Designing a minibinder for a RelE/ParE family toxin

How can one small protein complement both a greasy patch and the charged surface beside it? This site on a bacterial type II toxin-antitoxin system RelE/ParE family toxin sets methionine, leucine, proline and phenylalanine among arginines, lysines and several acids. Covering nonpolar groups is generally favorable, but polar groups that lose their water need new partners.

Target sequence: MKKITVRFYKSSLGNEPVKDWLISLCRDDKRIIGEDIKMVEFGWPLGMPLVRKMDKDLWEVRSDITSREIARVMFTVKNGLMVLLHGFKKKSESTPPNDLKIAKDRRDRVLND

Starting binder, 90 residues: MKIYEAEAVGLRVTLIVNDGKQTVSVSKPDGSPFTPAEEARAYRLYGGIISADADVDLDEFSDEEYEEYKQINDAARNLLAEYIADEEAQ

The predicted pose of the binder on its target:
């Protein structure tokens, strides 16, 4: 039985940026990230190495994808929903300040909505 | 408290779950401590698996180092999967 259920963040214009980002990835990367998100749905709350807490009510799923990259999907939790806020990938484990700001802004919109 | 263990690349990977909080560690199978050089190497290669504040750049790893990191990371993630499966069976 799932502990939380995934949902995509939706902008005021109806766009789902994480869904669009996932679609842009190759098949293997999508599969790896999807399996990791499923682990969070069934095991929440979780921590390292799969989930890093970034801020109050803000976490990221960390997936080792192809080409030696680490995919990051940042999310918040509200009312049993794992709302995916922002996705990106890079080769280091640090989260760039711009990506963190995007996720924080979207978290605030979800939690204040 | 739950404890899960595996071996990878001649090392022991341990997942401890206490009150829903997961901790991953890497150690020698015989229980002997890492030397300072071994500890520094372990932190450089596996720090991003065991610590939220480690900053690891996978591009800086040699092919051999990346394979070692990958096997340790896979082992840790498999232990998480075991924990989740146990919780589902409850």
């Amino acid at each position: 039985m799932k502990k939380i259920t995934v949902r995509f963040y939706k902008s005021s214009l109806g766009n789902e940026p994480v869904k669009d980002w996932l679609i842009s990835l190759c098949r293997d990367d999508k599969r790896i990230i999807g399996e990791d998100i499923k682990m969070v749905e069934f095991g929440w709350p979780l921590g390292m190495p799969l989930v890093r807490k970034m801020d109050k009510d803000l976490w990221e799923v960390r997936s080792d994808i192809t080409s030696r990259e680490i995919a990051r999907v940042m999310f918040t939790v509200k009312n049993g929903l794992m709302v995916l806020l922002h996705g990106f990938k890079k080769k280091s484990e640090s989260t760039p300040p711009n990506d963190l700001k995007i996720a924080k802004d979207r978290r605030d919109r979800v939690l204040n909505d | 408290m739950k404890i899960y263990e595996a071996e990878a690349v001649g090392l022991r990977v341990t997942l401890i779950v206490n009150d829903g909080k997961q901790t991953v560690s890497v150690s020698k199978p015989d229980g002997s401590p890492f030397t300072p050089a071994e500890e520094a190497r372990a932190y450089r290669l596996y720090g991003g698996i065991i610590s939220a504040d480690a900053d690891v750049d996978l591009d800086e790893f040699s092919d051999e180092e990346y394979e070692e990191y990958k096997q340790i990371n896979d082992a840790a993630r498999n232990l998480l999967a075991e924990y989740i499966a146990d919780e589902e069976a409850q």

All structures and outcomes here come from computation, not measurement. At the start, the binder meets the target through strand 3, helix 1, helix 2 and the loop between the helices. Each step makes swaps in the parent, the best design so far. Residues belong to the binder unless identified as the target's.

1. What does A8V + E38D + S51D + Y69R do? Result: Predicted binding is about the same, so the starting design remains the parent. On helix 2, Y69 packs against and hydrogen bonds to target D64, whereas arginine forms salt bridges with target D64 and E93. The other swapped residues make no steady contact, though D53 now pairs with target R52. The new ion pairs may only repay the cost of shedding water and losing the ring.

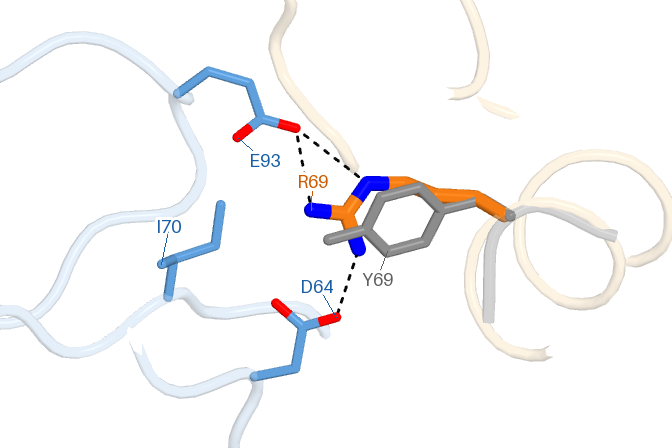
Y69R near target D64, I70 and E93, with the old side chain gray, the new one orange and target residues blue. Dashes in these pictures mark polar contacts in a single prediction; the text counts only contacts that most of the models share.

2. How does Y66L + A76L, both on helix 2, fare? Result: The modelled interaction hardly changes, and neither swap is kept. Leucine lies against target R68 as Y66 did, suggesting that this contact needs no ring. L76 turns a glancing contact with target P49 into packing, while E88 slips off target F42.

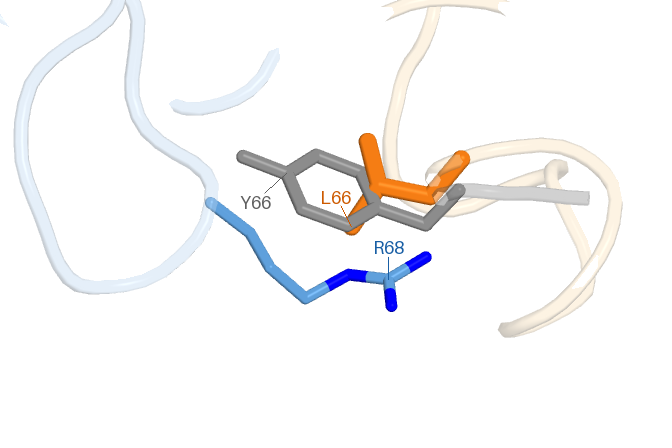
Y66L beside target R68.

3. What follows from Q22R + D55E? Result: Predicted binding is much weaker, and the parent stays. Q22, on strand 3, hydrogen bonds to the backbone of target P45 and G47 and rests on target L46, while loop residue D55 only grazes the target. The variant cannot be placed reliably. Arginine may fit poorly where the neutral amide sits, but neither swap is tested alone.

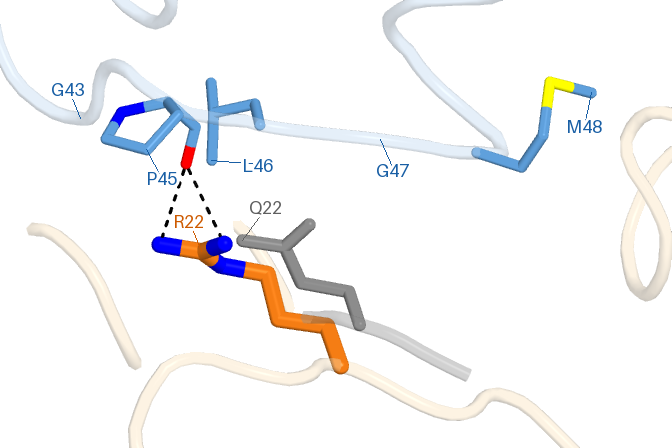
Q22R with target P45, L46 and G47.

4. Does D59E + Y66F make a difference? Result: Predicted binding is essentially unchanged, so the parent stands. In the loop, E59 still lies against target K91 but lacks the salt bridge that D59 makes. F66 preserves the packing against target R68. Neither that bridge nor the tyrosine hydroxyl appears essential.

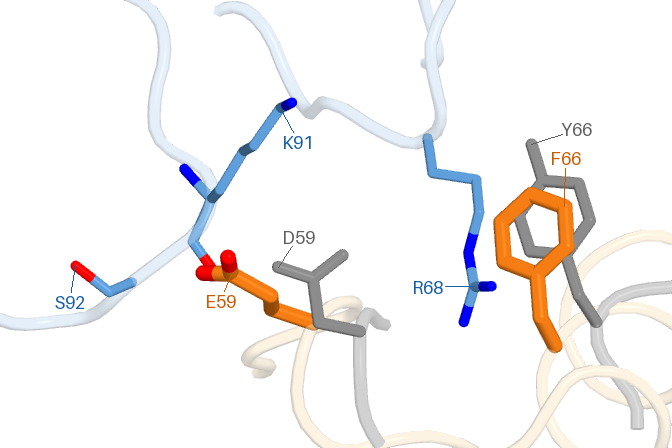
D59E + Y66F with target R68, K91 and S92.

5. What happens with Q22I + A52P? Result: The pair is predicted to impair binding and is dropped. Isoleucine still touches target L46, but its side chain cannot hydrogen bond to the target backbone. In the loop, proline retains the backbone bond to target R52 but stops packing against it, and L80 shifts from target P49 to target M39 and L50. Either swap could explain the decline.

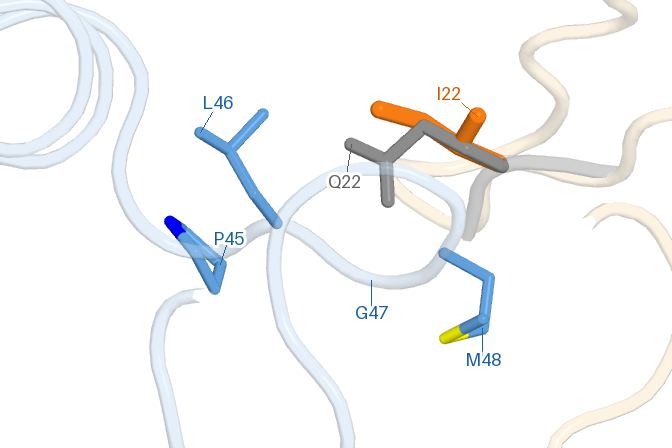
Q22I with target P45, L46, G47 and M48.

6. How does A52E + I84V compare with the parent? Result: It is expected to be a stronger binder and becomes the parent. E52 keeps alanine's contacts with target M48 and R52 and adds a hydrogen bond to the backbone of target K53. On helix 2, the smaller V84 gives up target M39 but still covers target F42, G43 and L46. The added bond is a plausible cause, although the swaps are not separated.

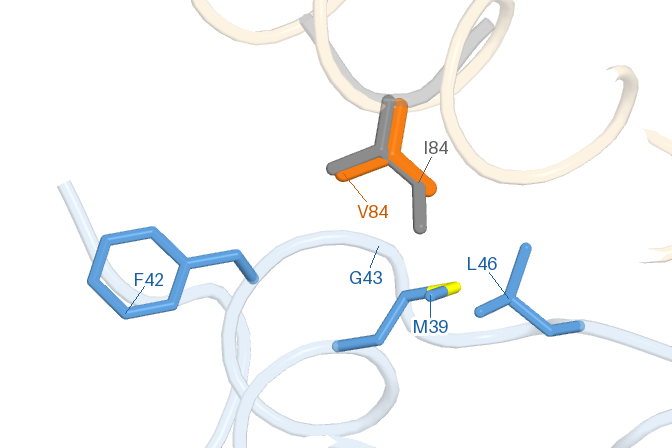
I84V with target M39, F42, G43 and L46.

7. What does I49L + D55E + F61D + A81V do? Result: The modelled interaction gets much weaker, and the set is discarded. Leucine loosens the contact between helix 1 and target P49, D61 loses the loop's backbone bond to target R68, and E52 lets go of target K53. E55 stays peripheral, and V81 touches target M39 as alanine did. Because a backbone bond disappears, a shifted loop is one possible explanation.

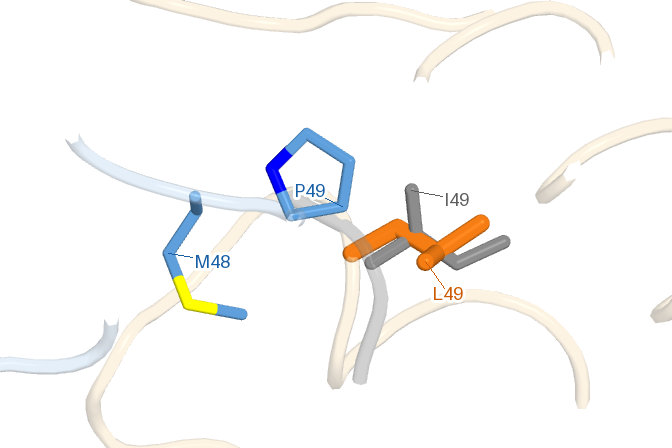
I49L beside target M48 and P49.

8. What about I49V + F61L? Result: Predicted binding stays level, and the parent is retained. Valine maintains the contact with target P49, although L80 loses its own, and L61 preserves the backbone bond to target R68. Both positions seem to tolerate these smaller nonpolar side chains.

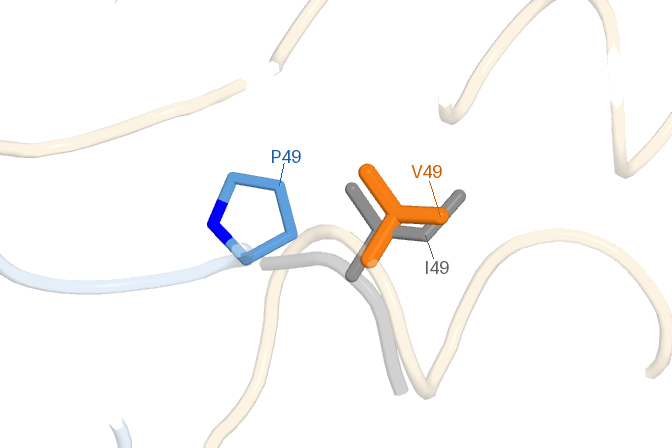
I49V beside target P49.

9. What is the effect of D57Q + R77W? Result: The pair is predicted to impair binding greatly and is dropped. From helix 2, R77 forms a salt bridge with target D36, bonds to the backbone of target R62 and lies against target L50. Tryptophan replaces these with a hydrogen bond to target D36 and packing against target M39, and E52 and L58 each lose a hydrogen bond. Position 57 stays marginal, so losing arginine's network is the likelier cause.

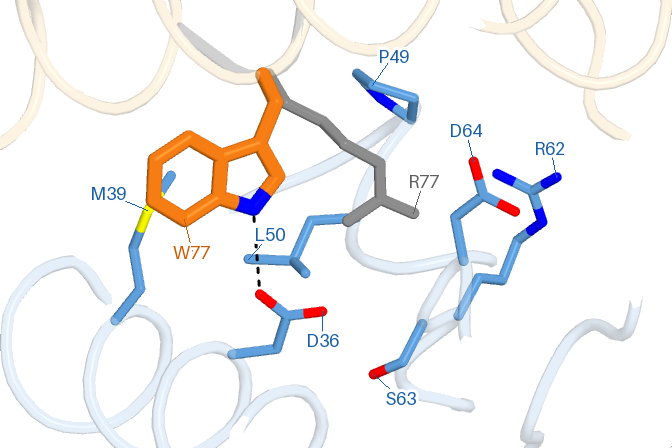
R77W with target D36, M39, L50 and R62.

10. How does S51D + D59E + S62T + N73S fare? Result: The modelled interaction gets stronger, and all four swaps pass into the new parent. On helix 2, the shorter S73 keeps asparagine's hydrogen bond to target D64. Loop positions 51 and 62 remain marginal, and E59 leaves target K91. Elsewhere V24 replaces I49 against target P49, and L80 gains target M39 and L50, while Q22 and L58 each lose a hydrogen bond. Better seating on the nonpolar patch may outweigh the losses, but no single swap can be credited.

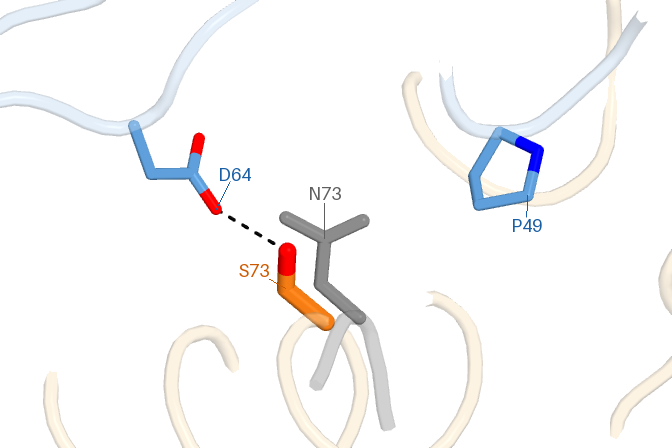
N73S with target P49 and D64.

11. What follows from Q22R + D55G + Y66E + E88L? Result: Predicted binding is much weaker, so the parent stays. In this parent, D55 forms salt bridges with target R62, R72 and K90, and glycine removes them all. R22 and L88 lose hydrogen bonds to the backbone of target G47 and M1, respectively, and V24 and L80 lose packing. A new salt bridge from E66 to target R68 apparently cannot compensate.

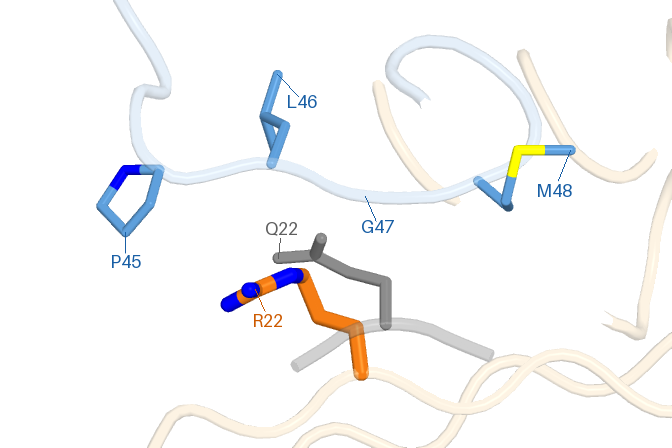
Q22R with target P45, L46, G47 and M48.

12. What happens with E52R + L58F + L80V + E88N? Result: The modelled interaction is about as strong as before, and nothing is carried forward. R52 on the binder lacks glutamate's bond to target K53, and V80 keeps only target L46 among leucine's partners. However, F58 adds packing and a backbone bond with target K91, and Q22 regains target P45. Position 88 moves its hydrogen bond from target M1 to target F42. Gains and losses may cancel.

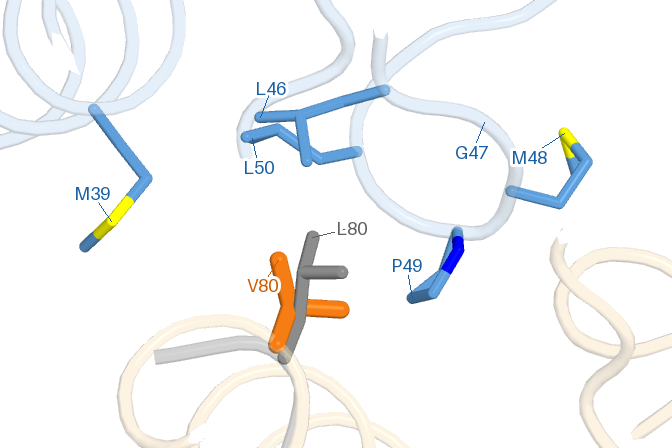
L80V with target M39, L46, P49 and L50.

13. What does E52D + L58F + Y66W + E88S do? Result: The variant is expected to be a much weaker binder and is set aside. The shorter D52 misses the backbone of target K53, and S88 loses target M1 and only brushes target F42. F58 and W66 still pack against the target, but D74 comes close to the like-charged target D64. Since step 12 tolerates F58 and the loss of that same backbone contact, repulsion or a loosened helix end may matter more.

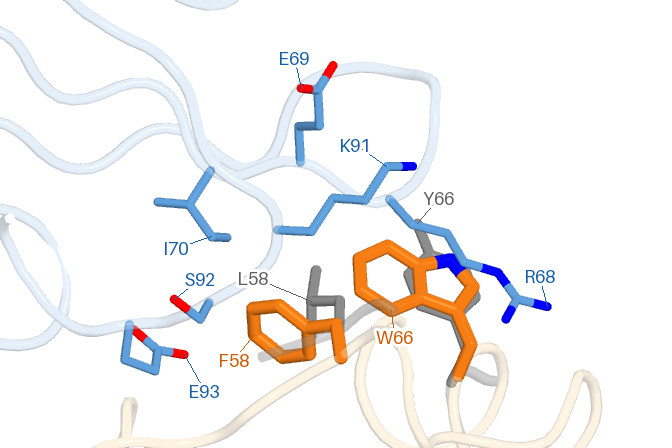
L58F + Y66W with target R68, I70, K91 and E93.

14. How does G20V + V56Y + Y66A + Y69R compare? Result: Predicted binding is weaker, and the parent stands. A66 no longer reaches target R68, and R69 abandons target D64 for a salt bridge with target E93. Y56 loses the loop's backbone bond to target K90, while position 20 has little contact either way. Removing both tyrosines from helix 2 may cost more than the ion pair returns.

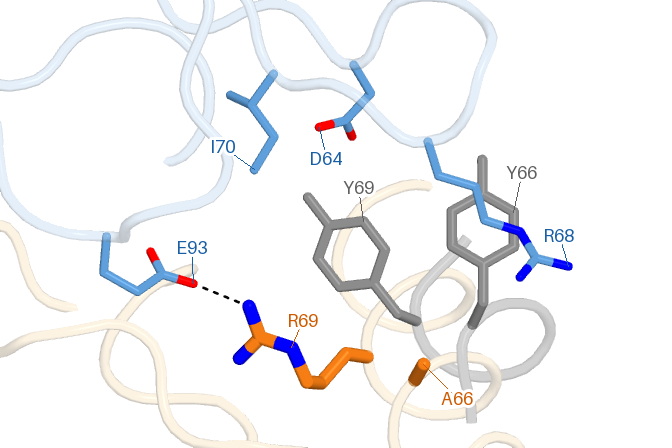
Y69R + Y66A with target D64, R68, I70 and E93.

15. What is the effect of L15D + V84R? Result: The modelled interaction gets far weaker, and both swaps are dropped. R84 keeps target G43 and L46 but loses target F42. On strand 2, D15 gives up leucine's light touch on target M48. Both swaps put charge near nonpolar surface, where shedding water is probably costly, and aspartate might also unsettle the strand.

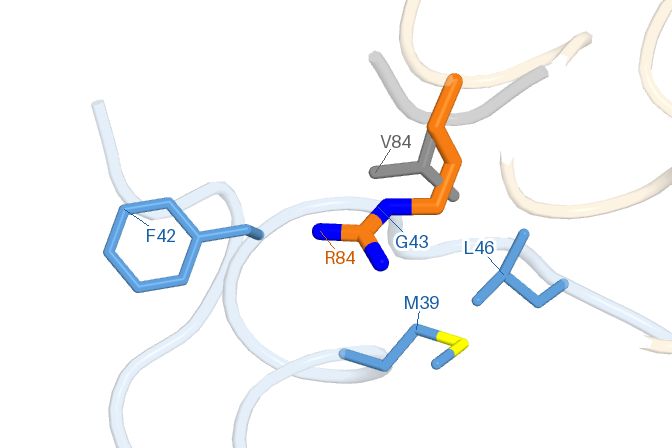
V84R with target M39, F42, G43 and L46.

16. What about Q22M + A54D + Y66Q + V84N? Result: This set is predicted to impair binding severely and is discarded. No dependable bound arrangement emerges, so new contacts cannot explain the result. In the parent, Q22 bonds to target G47, Y66 lies against target R68, V84 covers the nonpolar patch, and loop residue A54 is peripheral. Removing an amide from a polar contact and placing another on greasy surface may both contribute.

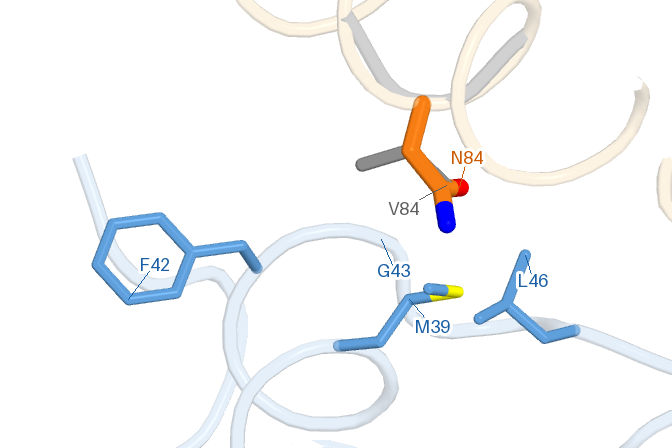
V84N, laid onto the parent's pose, with target M39, F42, G43 and L46.

17. Does Q22M + Y69N make a difference? Result: The variant is expected to be a weaker binder, and the parent stays. Methionine rests on target L46 but cannot reproduce the hydrogen bond to target G47. N69 loses target D64, probably because it is too short, and D74 again approaches that acid. V24 and L80 also lose packing, so the cause may be shared.

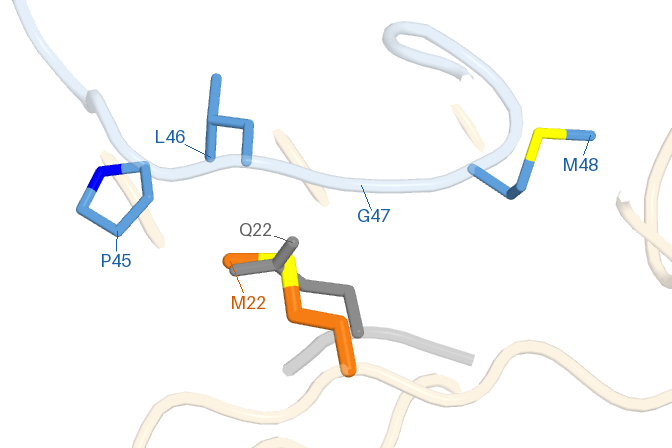
Q22M with target P45, L46, G47 and M48.

18. What follows from E52M + L58E? Result: Predicted binding is far weaker, and neither swap is kept. M52 touches target K53 without bonding to its backbone and stops packing against target M48 and R52. E58 trades packing against target R68 for a backbone bond and still lies on target I70. A carboxylate probably suits that hydrocarbon poorly, though either swap could be responsible.

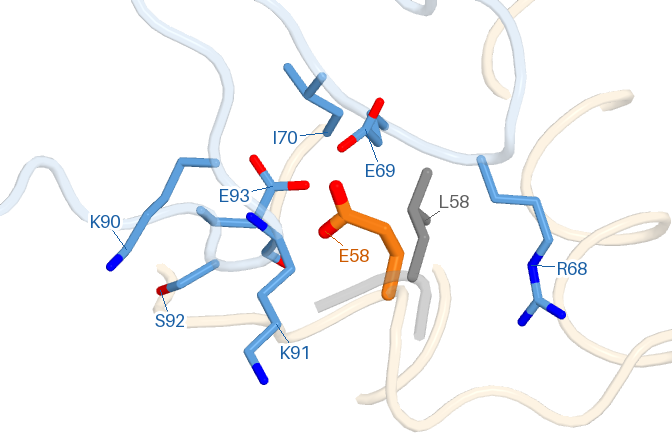
L58E with target R68, I70, K90 and K91.

19. How does I49W + D53I + A54E + V56L fare? Result: The modelled interaction gets much weaker, and the parent is retained. W49 gains packing against target M48 and P49, but V24 loses target P49, and E52 loses target M48 and its backbone bond to target R52. L56 exchanges the bond to target K90 for contact with target E93, while positions 53 and 54 stay marginal. The bulky ring may displace neighboring contacts.

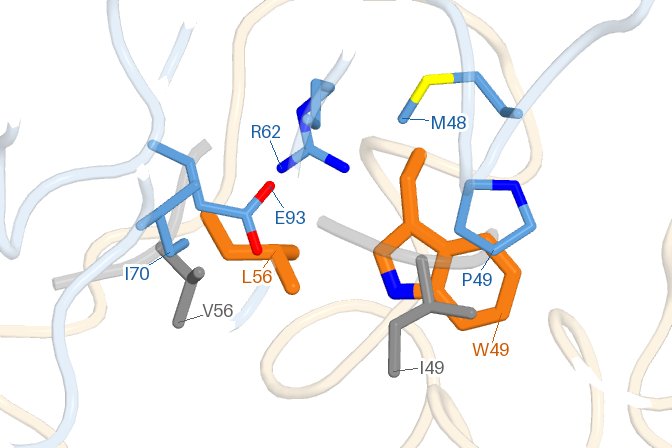
V56L + I49W with target M48, P49, I70 and E93.

The best design overall comes from step 10. It carries S51D + A52E + D59E + S62T + N73S + I84V, its interface is modelled with confidence, and its predicted binding is much stronger than that of the starting design.

Final sequence: MKIYEAEAVGLRVTLIVNDGKQTVSVSKPDGSPFTPAEEARAYRLYGGIIDEDADVDLEEFTDEEYEEYKQISDAARNLLAEYVADEEAQ

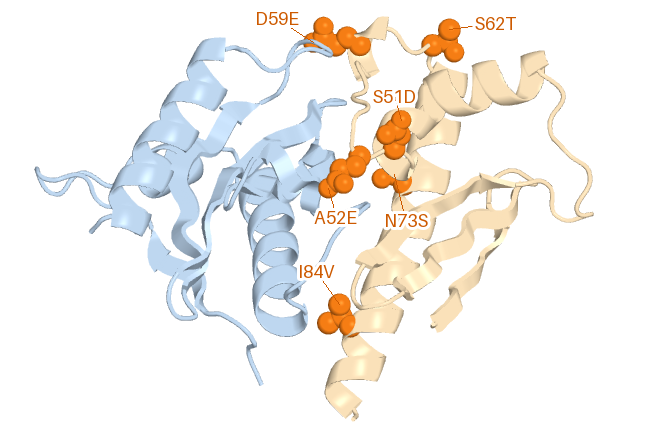
The final complex, with the target pale blue, the binder pale orange and side chains that differ from the start as orange spheres.

What does this target want from a binder? The predictions favor moderately sized nonpolar side chains at positions 24, 76, 80 and 84, covering target M39, F42, G43, L46, P49 and L50. Around that patch, they favor polar groups that reach the target backbone, as Q22, E52 and E88 do, although other polar residues at 52 and 88 are tolerated in one combination.

On the charged surface, the favored design pairs D55 with target R62, R72 and K90, D63 with target R68, and R77 with target D36. Y69 and S73 offer hydroxyls to target D64. A nonpolar residue at 58 covers target I70, and tyrosine, phenylalanine or leucine at 66 lies against target R68.

The predictions disfavor variants that replace Q22 or R77, strip the acid from 55, put polar or charged groups at 84, put acids at 15, 58 or 61, or crowd 49 with a large ring. Because the swaps always come in groups, each of these preferences is an inference. Throughout, an added contact is best weighed against the contacts that disappear with it.